# Substitutions in a nanobody directed at a Jannaschia AsnC family protein

The target is an AsnC family protein from Jannaschia.

Target sequence: MNCVFVQIRCKPATAYKVAEAIALREIHSELYSTSGEYDLLVKLYIPKDKDVGLYINDNLLDIEGIERTLTTLTFRTF

Starting nanobody, numbered sequentially rather than by an antibody scheme: DVQLVESGGGLVQAGGSLRVSCAASGRTLSAYNMGWFRQAPGKEREFVAAITWSDDSTYYADSVKGRFTISRDSAKNTVYLQMNSLKPEDTAVYYCAATNDESIALAPISQFYRYWGQGTQVTVSS

Here is the predicted structure of the unmutated complex.
């Protein structure tokens, strides 16, 4: 499993709908609302046999209400 | 949603120059990180160049550095790729792509681009 974090900025008044959509897809290990430049933080475990870019694009980025994302790949846990 | 249409491809002699364009409709390109990719026959699509929405920072594949320049004209909702000192190995279909993901480390990765144009053929003769 590849561990990936995605920070999500939502369009005005959409953060709860976006979070609900993510929860219904059951793709996340953790989902948080956050302060600052982004509204949500998603932790994903992506199967190693899946392309990370396609997985995120197909399962997350098409959700209505998402304005921008910032994807962070991880390489190792300490 | 955004629709992307490339234009400006054609036949050019080695050492020549060509500018390809990517026009957007539906949404403004200033809301997206933009990339150019290319695919030669029988090869995988490869990264060429990218430009960020936030500050127009640019990134290039090693094979085109110093020869190609990506730029954006927000008023025309258009991204350009100026290709100078063209070589026969630059022959490919050139694709414009857009993403609303802000990661710079992912700019060379085609799978992170959500929207794609149909491509424009660039042929460089020796």
């Amino acid at each position: 499993m590849n561990c990936v974090f995605v920070q999500i900025r939502c369009k005005p008044a959409t953060a709860y709908k976006v979070a609900e959509a993510i929860a219904l897809r059951e793709i996340h290990s953790e989902l948080y609302s956050t302060s600052g430049e982004y509204d949500l933080l998603v932790k994903l475990y992506i199967p190693k046999d899946k392309d990370v870019g396609l997985y995120i694009n197909d399962n997350l980025l098409d959700i209505e209400g998402i304005e921008r994302t910032l994807t962070t790949l991880t390489f190792r846990t300490f | 949603d955004v629709q992307l249409v490339e234009s400006g491809g054609g036949l050019v002699q080695a050492g020549g120059s060509l500018r390809v364009s990517c026009a957007a409709s539906g949404r403004t390109l200033s809301a997206y990180n933009m990339g150019w990719f290319r695919q030669a026959p029988g090869k995988e699509r490869e990264f060429v160049a990218a430009i960020t929405w936030s500050d127009d920072s640019t990134y290039y594949a090693d094979s085109v550095k110093g020869r190609f320049t990506i730029s954006r004209d927000s008023a025309k909702n258009t991204v350009y790729l100026q290709m100078n000192s063209l070589k026969p190995e630059d022959t490919a279909v050139y694709y414009c792509a857009a993403t609303n993901d802000e990661s710079i480390a992912l700019a060379p990765i085609s799978q992170f681009y959500r929207y794609w144009g149909q491509g424009t053929q660039v042929t460089v003769s020796s």

All structures and binding outcomes here are computed predictions, not measurements.

## W53Y

As for W53Y, the binder ends up with about the same predicted binding as before. The substitution trades one aromatic side chain in CDR2 for a smaller one. Neither version docks reliably in the model, so there are no contacts to compare. The starting design remains the incumbent, the best design so far.

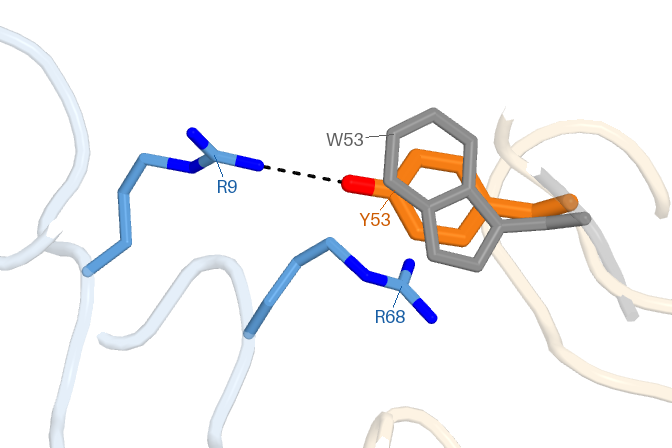
W53Y near target Arg9 and Arg68, with the old side chain gray, the new one orange and target residues blue. Throughout, dashed lines are the polar contacts of just the one model drawn; a bond that most other predictions lack is treated as absent in the text.

## L106F, F112R and R114K

Here L106F, F112R and R114K lower predicted binding. Within CDR3, they enlarge a hydrophobic side chain, replace an aromatic ring with a charge and exchange one basic group for another. With no dependable pose on either side, contacts cannot explain the decline. The incumbent stays.

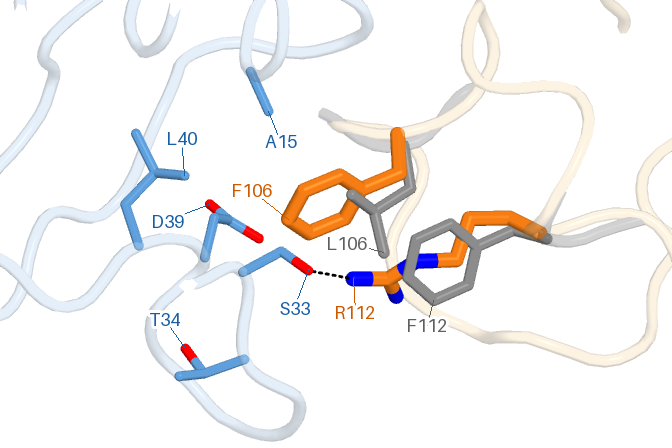
F112R and L106F near target Ser33, Thr34 and Asp39, with the old binder laid onto the new pose.

## Q111G

What Q111G produces is tighter predicted binding. The model now settles on a pose, in which the backbone of CDR3 Gly111 hydrogen-bonds to Asn57 on a target helix. Glycine has no side chain and permits unusual backbone angles, so it plausibly lets the loop approach more closely than glutamine does. This mutant becomes the incumbent.

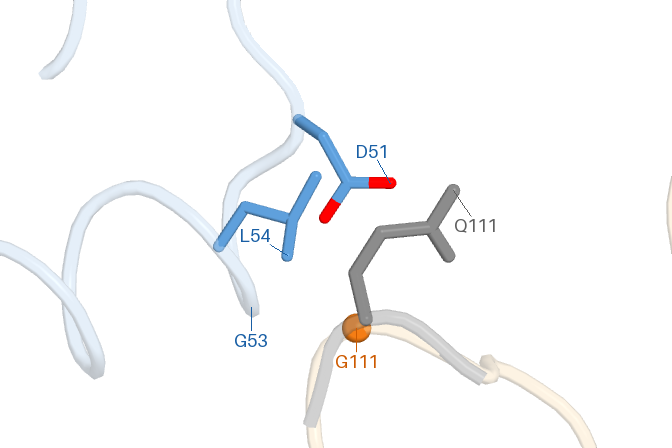
Q111G beside target Asp51, Gly53 and Leu54.

## N100Y, S103T and L106R

As for N100Y, S103T and L106R, the binder ends up with weaker predicted binding. In the incumbent, these CDR3 residues line a target strand. Asn100 hydrogen-bonds to the backbone of target Glu67, rests against Arg68 and pairs backbones with Thr69. Binder Ser103 grazes target Leu70 and Thr71, while binder Leu106 lies against target Thr71 and Leu73.

The mutant has no reliable pose and is dropped. A bulky ring at 100 or a charge on the hydrophobic contact at 106 could be responsible.

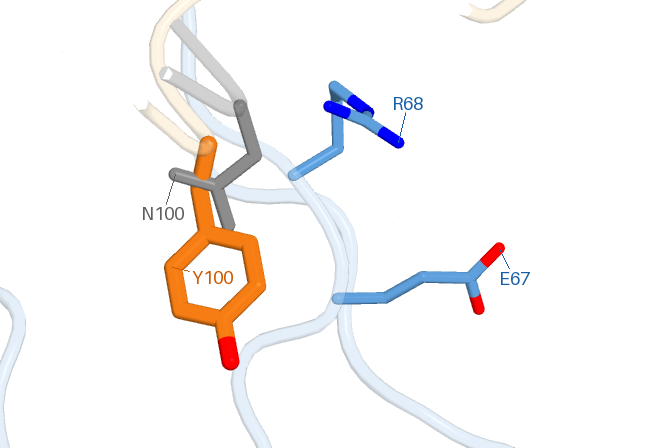
N100Y beside target Glu67 and Arg68.

## A31I, I104L and G111Q

Here A31I, I104L and G111Q sharply lower predicted binding, and the pose becomes uncertain. In the incumbent, the backbone of CDR1 Ala31 hydrogen-bonds to target Arg68, whereas CDR3 Ile104 makes no lasting contact. Restoring Gln111 undoes the earlier gain and is an obvious suspect, though the other substitutions may contribute. The incumbent is kept.

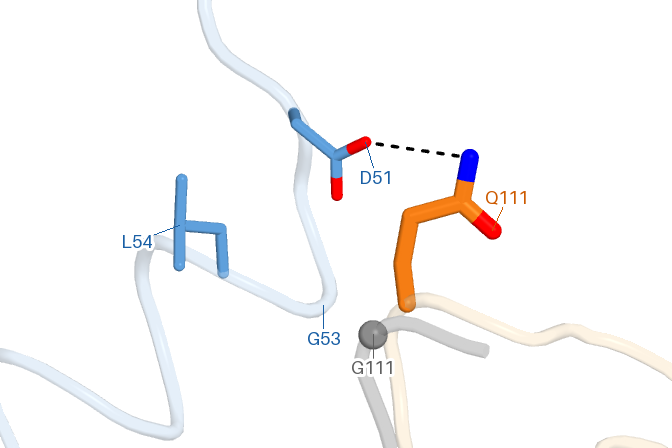
G111Q beside target Asp51, Gly53 and Leu54.

## F112N

What F112N produces is much weaker predicted binding. The incumbent's Phe112, in CDR3, nestles against Val52, Gly53 and Ile56 of the target helix and Thr71 of the strand. A small polar amide is poorly suited to covering this largely nonpolar patch, which probably explains why the mutant no longer docks convincingly. Phe112 stays.

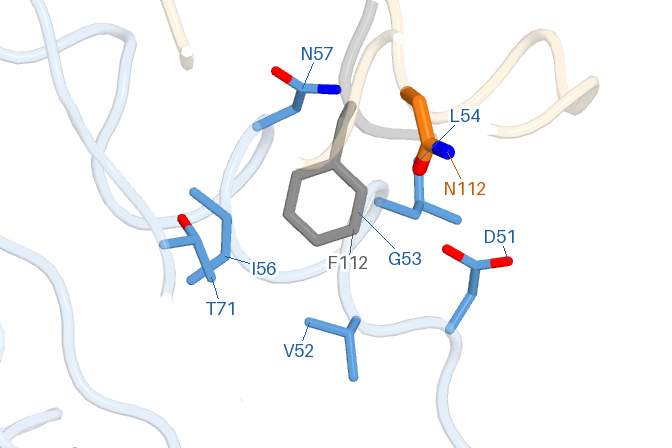
F112N among target Val52, Gly53, Ile56 and Thr71.

## A31T, D101M and L106Y

As for A31T, D101M and L106Y, the binder ends up far worse in predicted binding, without a trustworthy pose. The incumbent's Asp101, in CDR3, hydrogen-bonds to target Thr69 and Thr71, including the Thr71 backbone, and fits against both and Leu70. Methionine cannot reproduce that polar network. Branching at binder position 31 and a larger ring at 106 may add to the cost, and none of the three is kept.

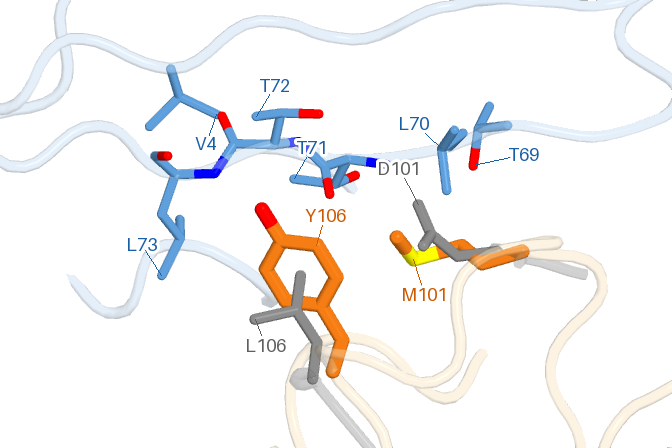
D101M and L106Y along target residues Thr69 to Leu73, with the mutant laid onto the earlier design's pose.

## D101S, G111A and F112I

Here D101S, G111A and F112I greatly lower predicted binding and leave the docking unresolved. Serine shortens the binder's reach to the target threonines, alanine adds a methyl group where the loop meets target Asn57, and isoleucine removes the ring from the helix patch. Any of these could matter. The incumbent stands.

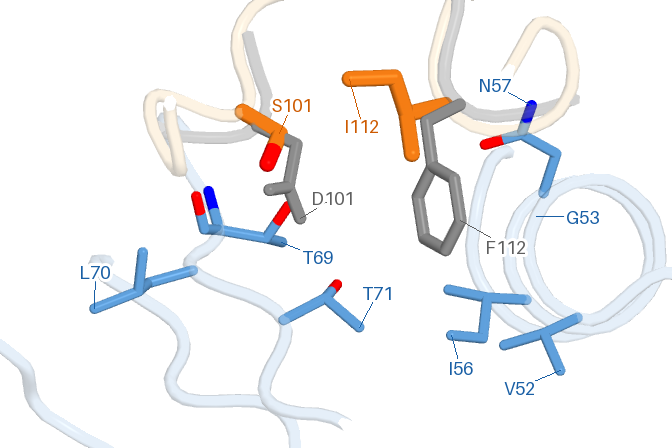
F112I and D101S near target Val52, Ile56, Thr69 and Thr71, with the mutant laid onto the earlier design's pose.

## A31S, G111A and R114K

What A31S, G111A and R114K produce is weaker predicted binding, again with no dependable pose. The incumbent's Arg114, in CDR3, hydrogen-bonds to target Asn57 and Thr69 and lies along Asn57 and Leu61. Lysine keeps the charge but lacks the broad guanidinium group that can bridge several partners. The small additions at binder positions 31 and 111 may also interfere, and the mutant is set aside.

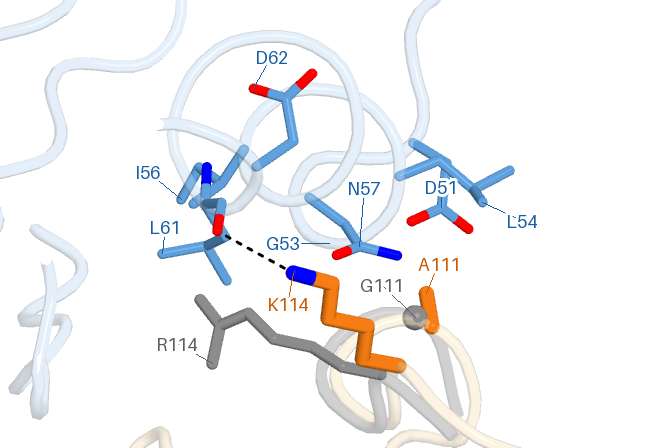
R114K and G111A near target Leu54, Asn57, Leu61 and Asp62.

## D101S

As for D101S alone, the binder ends up with much weaker predicted binding. This one change is enough to unsettle the pose. Serine can hydrogen-bond, but its short, neutral hydroxyl presumably cannot serve target Thr69 and Thr71 together as a carboxylate does. Asp101 is retained.

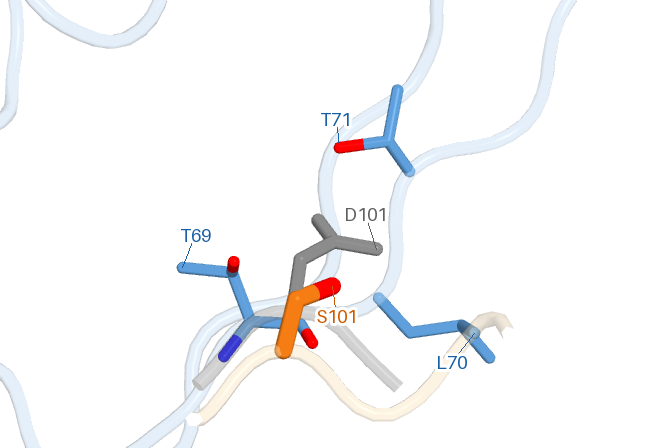
D101S beside target Thr69, Leu70 and Thr71, with the mutant laid onto the earlier design's pose.

## L106E, G111Q and R114G

Here L106E, G111Q and R114G steeply lower predicted binding, and no reliable pose emerges. The mutant puts a charge where binder Leu106 meets target Leu73, restores glutamine beside the helix and removes the side chain that links target Asn57 and Thr69. With three contact sites disturbed, the loss cannot be apportioned. The incumbent holds.

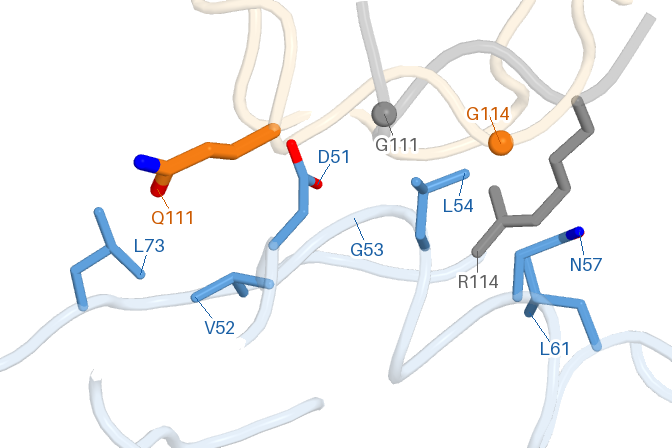
G111Q and R114G near target Gly53, Leu54, Asn57 and Leu61.

## N100W, D101N and R114N

What N100W, D101N and R114N produce is far weaker predicted binding with an uncertain pose. Tryptophan brings considerable bulk to the target strand, and Asn114 has much less reach than arginine. Asn101 keeps the shape of aspartate but loses its charge and swaps an acceptor for a donor. Each is a plausible liability, and all are discarded.

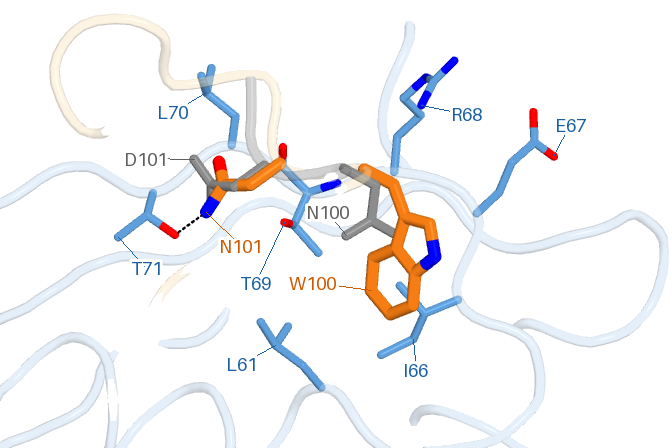
N100W and D101N along target residues Ile66 to Thr71.

## A31I

As for A31I alone, the binder ends up with weaker predicted binding, though it still docks. The backbone hydrogen bond from position 31 to target Arg68 disappears. Binder Trp53 also loses its contact with that arginine, while binder Tyr32 gains one. The branched side chain apparently changes how CDR1 sits, so even a backbone contact can depend on side-chain size. Ala31 stays.

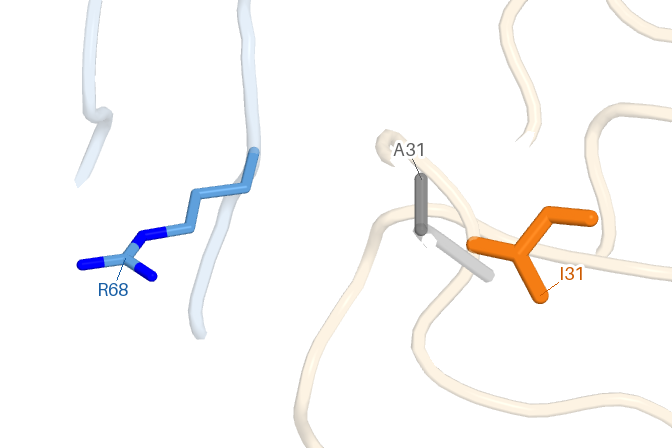
A31I beside target Arg68.

## N100L, S103N and A107L

Here N100L, S103N and A107L greatly raise predicted binding. Binder Leu100 gives up the hydrogen bond to target Glu67 and the contact with Arg68, but rests against Glu67 and preserves backbone pairing with Thr69. Where serine only brushed the strand, the longer Asn103 lies against target Leu70 and hydrogen-bonds to the Thr71 backbone. Binder Leu107, like the alanine before it, has no persistent contact.

Elsewhere, binder Gly111 gains a backbone-to-backbone bond with target Leu54, and binder Arg114 reaches the backbone of target Asn57 and touches Asp62. Packing is lost between binder Asp101 and target Thr69, and between binder Phe112 and target Ile56. CDR3 seems to reseat as a whole, and no single substitution can take the credit. This mutant becomes the incumbent.

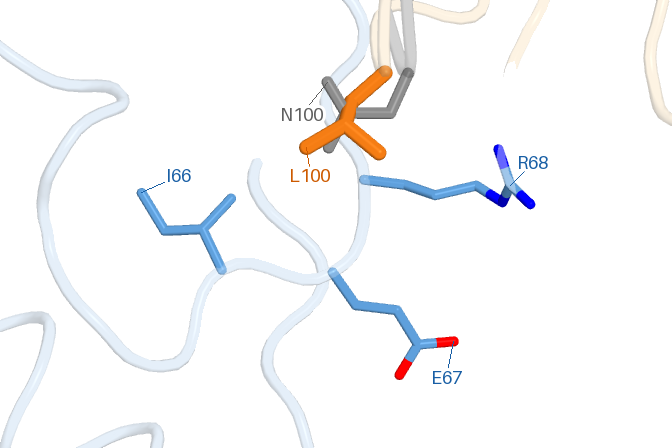
N100L beside target Ile66, Glu67 and Arg68.

## Y32F, T52I and D56G

What Y32F, T52I and D56G produce is tighter predicted binding. In CDR1, Phe32 makes a backbone hydrogen bond to target Arg68 that tyrosine did not, and Ser30 adds another. Binder positions 52 and 56, in CDR2, have no steady target contact before or after. Binder Trp53 stops packing against target Arg68, as does binder Leu100 against target Glu67.

The gain may come from a CDR1 backbone better arranged around the arginine, although which substitution causes this is unresolved. All three pass into the new incumbent.

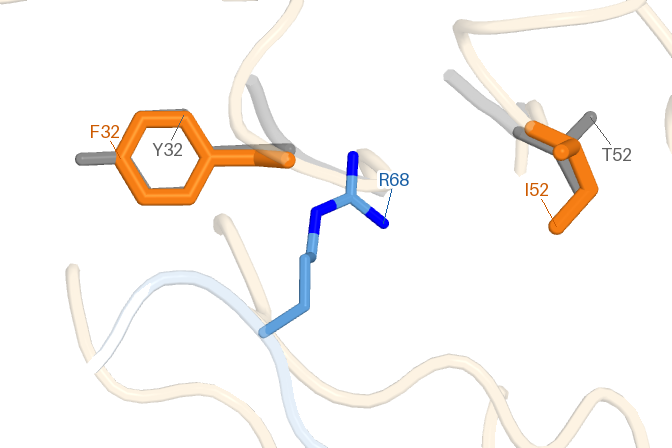
Y32F and T52I, shown with target Arg68.

## L29S

As for L29S, the binder ends up with weaker predicted binding. Neither side chain at this CDR1 position holds a contact with the target, yet binder Ser30 and Phe32 both lose their backbone bonds to target Arg68. Leucine probably supports the loop's shape from within, a role that small, polar serine fills poorly. Leu29 is kept.

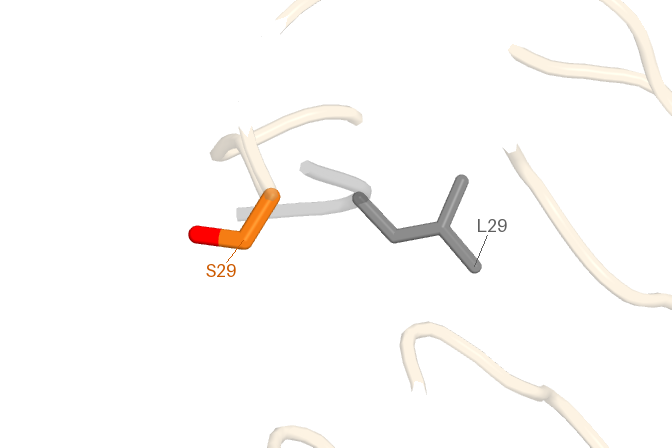
L29S with the old binder laid onto the new pose and no target residue close enough to draw.

## S30R, L100I and L106M

Here S30R, L100I and L106M lower predicted binding. Binder Arg30 only skims target Arg68, perhaps because like charges repel, and the backbone bonds from positions 30 and 32 vanish. Binder Met106 keeps the contact with target Leu73 but loses Thr71. Binder Ile100 preserves the pairing with target Thr69 and adds packing against Leu61 and Arg68, evidently too little to compensate. The incumbent stays.

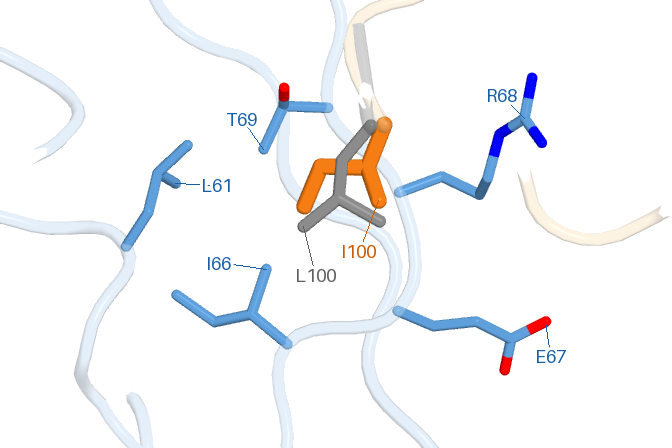
L100I among target Leu61, Glu67, Arg68 and Thr69.

## A31I with Phe32 present

What A31I produces in this background is weaker predicted binding. Ile31 has no stable target contact, and all three backbone bonds from binder positions 30 to 32 to target Arg68 are lost. As before, the likely cause is a side chain too bulky for this loop arrangement. The incumbent keeps Ala31.

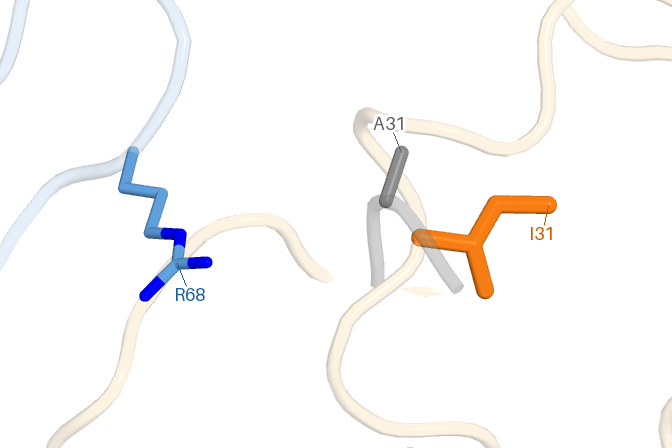
A31I in the Phe32 background, beside target Arg68.

## What this target wants from a binder

The best design carries Y32F, T52I, D56G, N100L, S103N, A107L and Q111G. Its predicted binding is far better than that of the starting nanobody, and its interface is modeled with confidence.

Final sequence: DVQLVESGGGLVQAGGSLRVSCAASGRTLSAFNMGWFRQAPGKEREFVAAIIWSDGSTYYADSVKGRFTISRDSAKNTVYLQMNSLKPEDTAVYYCAATLDENIALLPISGFYRYWGQGTQVTVSS

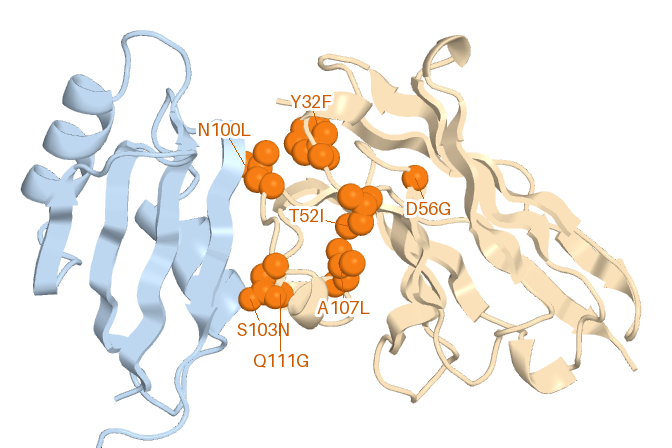
The final complex, with the target pale blue, the binder pale orange and side chains that differ from the start as orange spheres.

Along the target strand, the predictions favor a CDR3 that pairs backbones and supplies well-placed polar groups. Binder Leu100 and Glu102 pair with the backbone of target Thr69, while binder Asp101 and Asn103 hydrogen-bond to that of target Thr71. The carboxylate of Asp101, which also engages both threonines, has the clearest support. Glu102, never varied, forms salt bridges with target Arg9 and Arg68 and a hydrogen bond with Tyr38. A medium-sized hydrophobic residue, Leu106, covers target Thr71 and Leu73.

At the target helix, the predictions favor glycine at binder position 111 for a close approach to Leu54 and Asn57, and phenylalanine at 112 over Val52 and Gly53. The long binder Arg114 spans target Asn57, Leu61 and Asp62. In CDR1, they favor a small residue at 31 and a supporting leucine at 29, with the backbone of positions 30 to 32 gathered around target Arg68.

The clearest things to avoid are serine at binder positions 29 or 101, isoleucine at 31, glutamine at 111 and asparagine at 112. Large aromatics at 100, charges at 106 and replacements for Arg114 also look unfavorable in the predictions, though they appear only alongside other substitutions.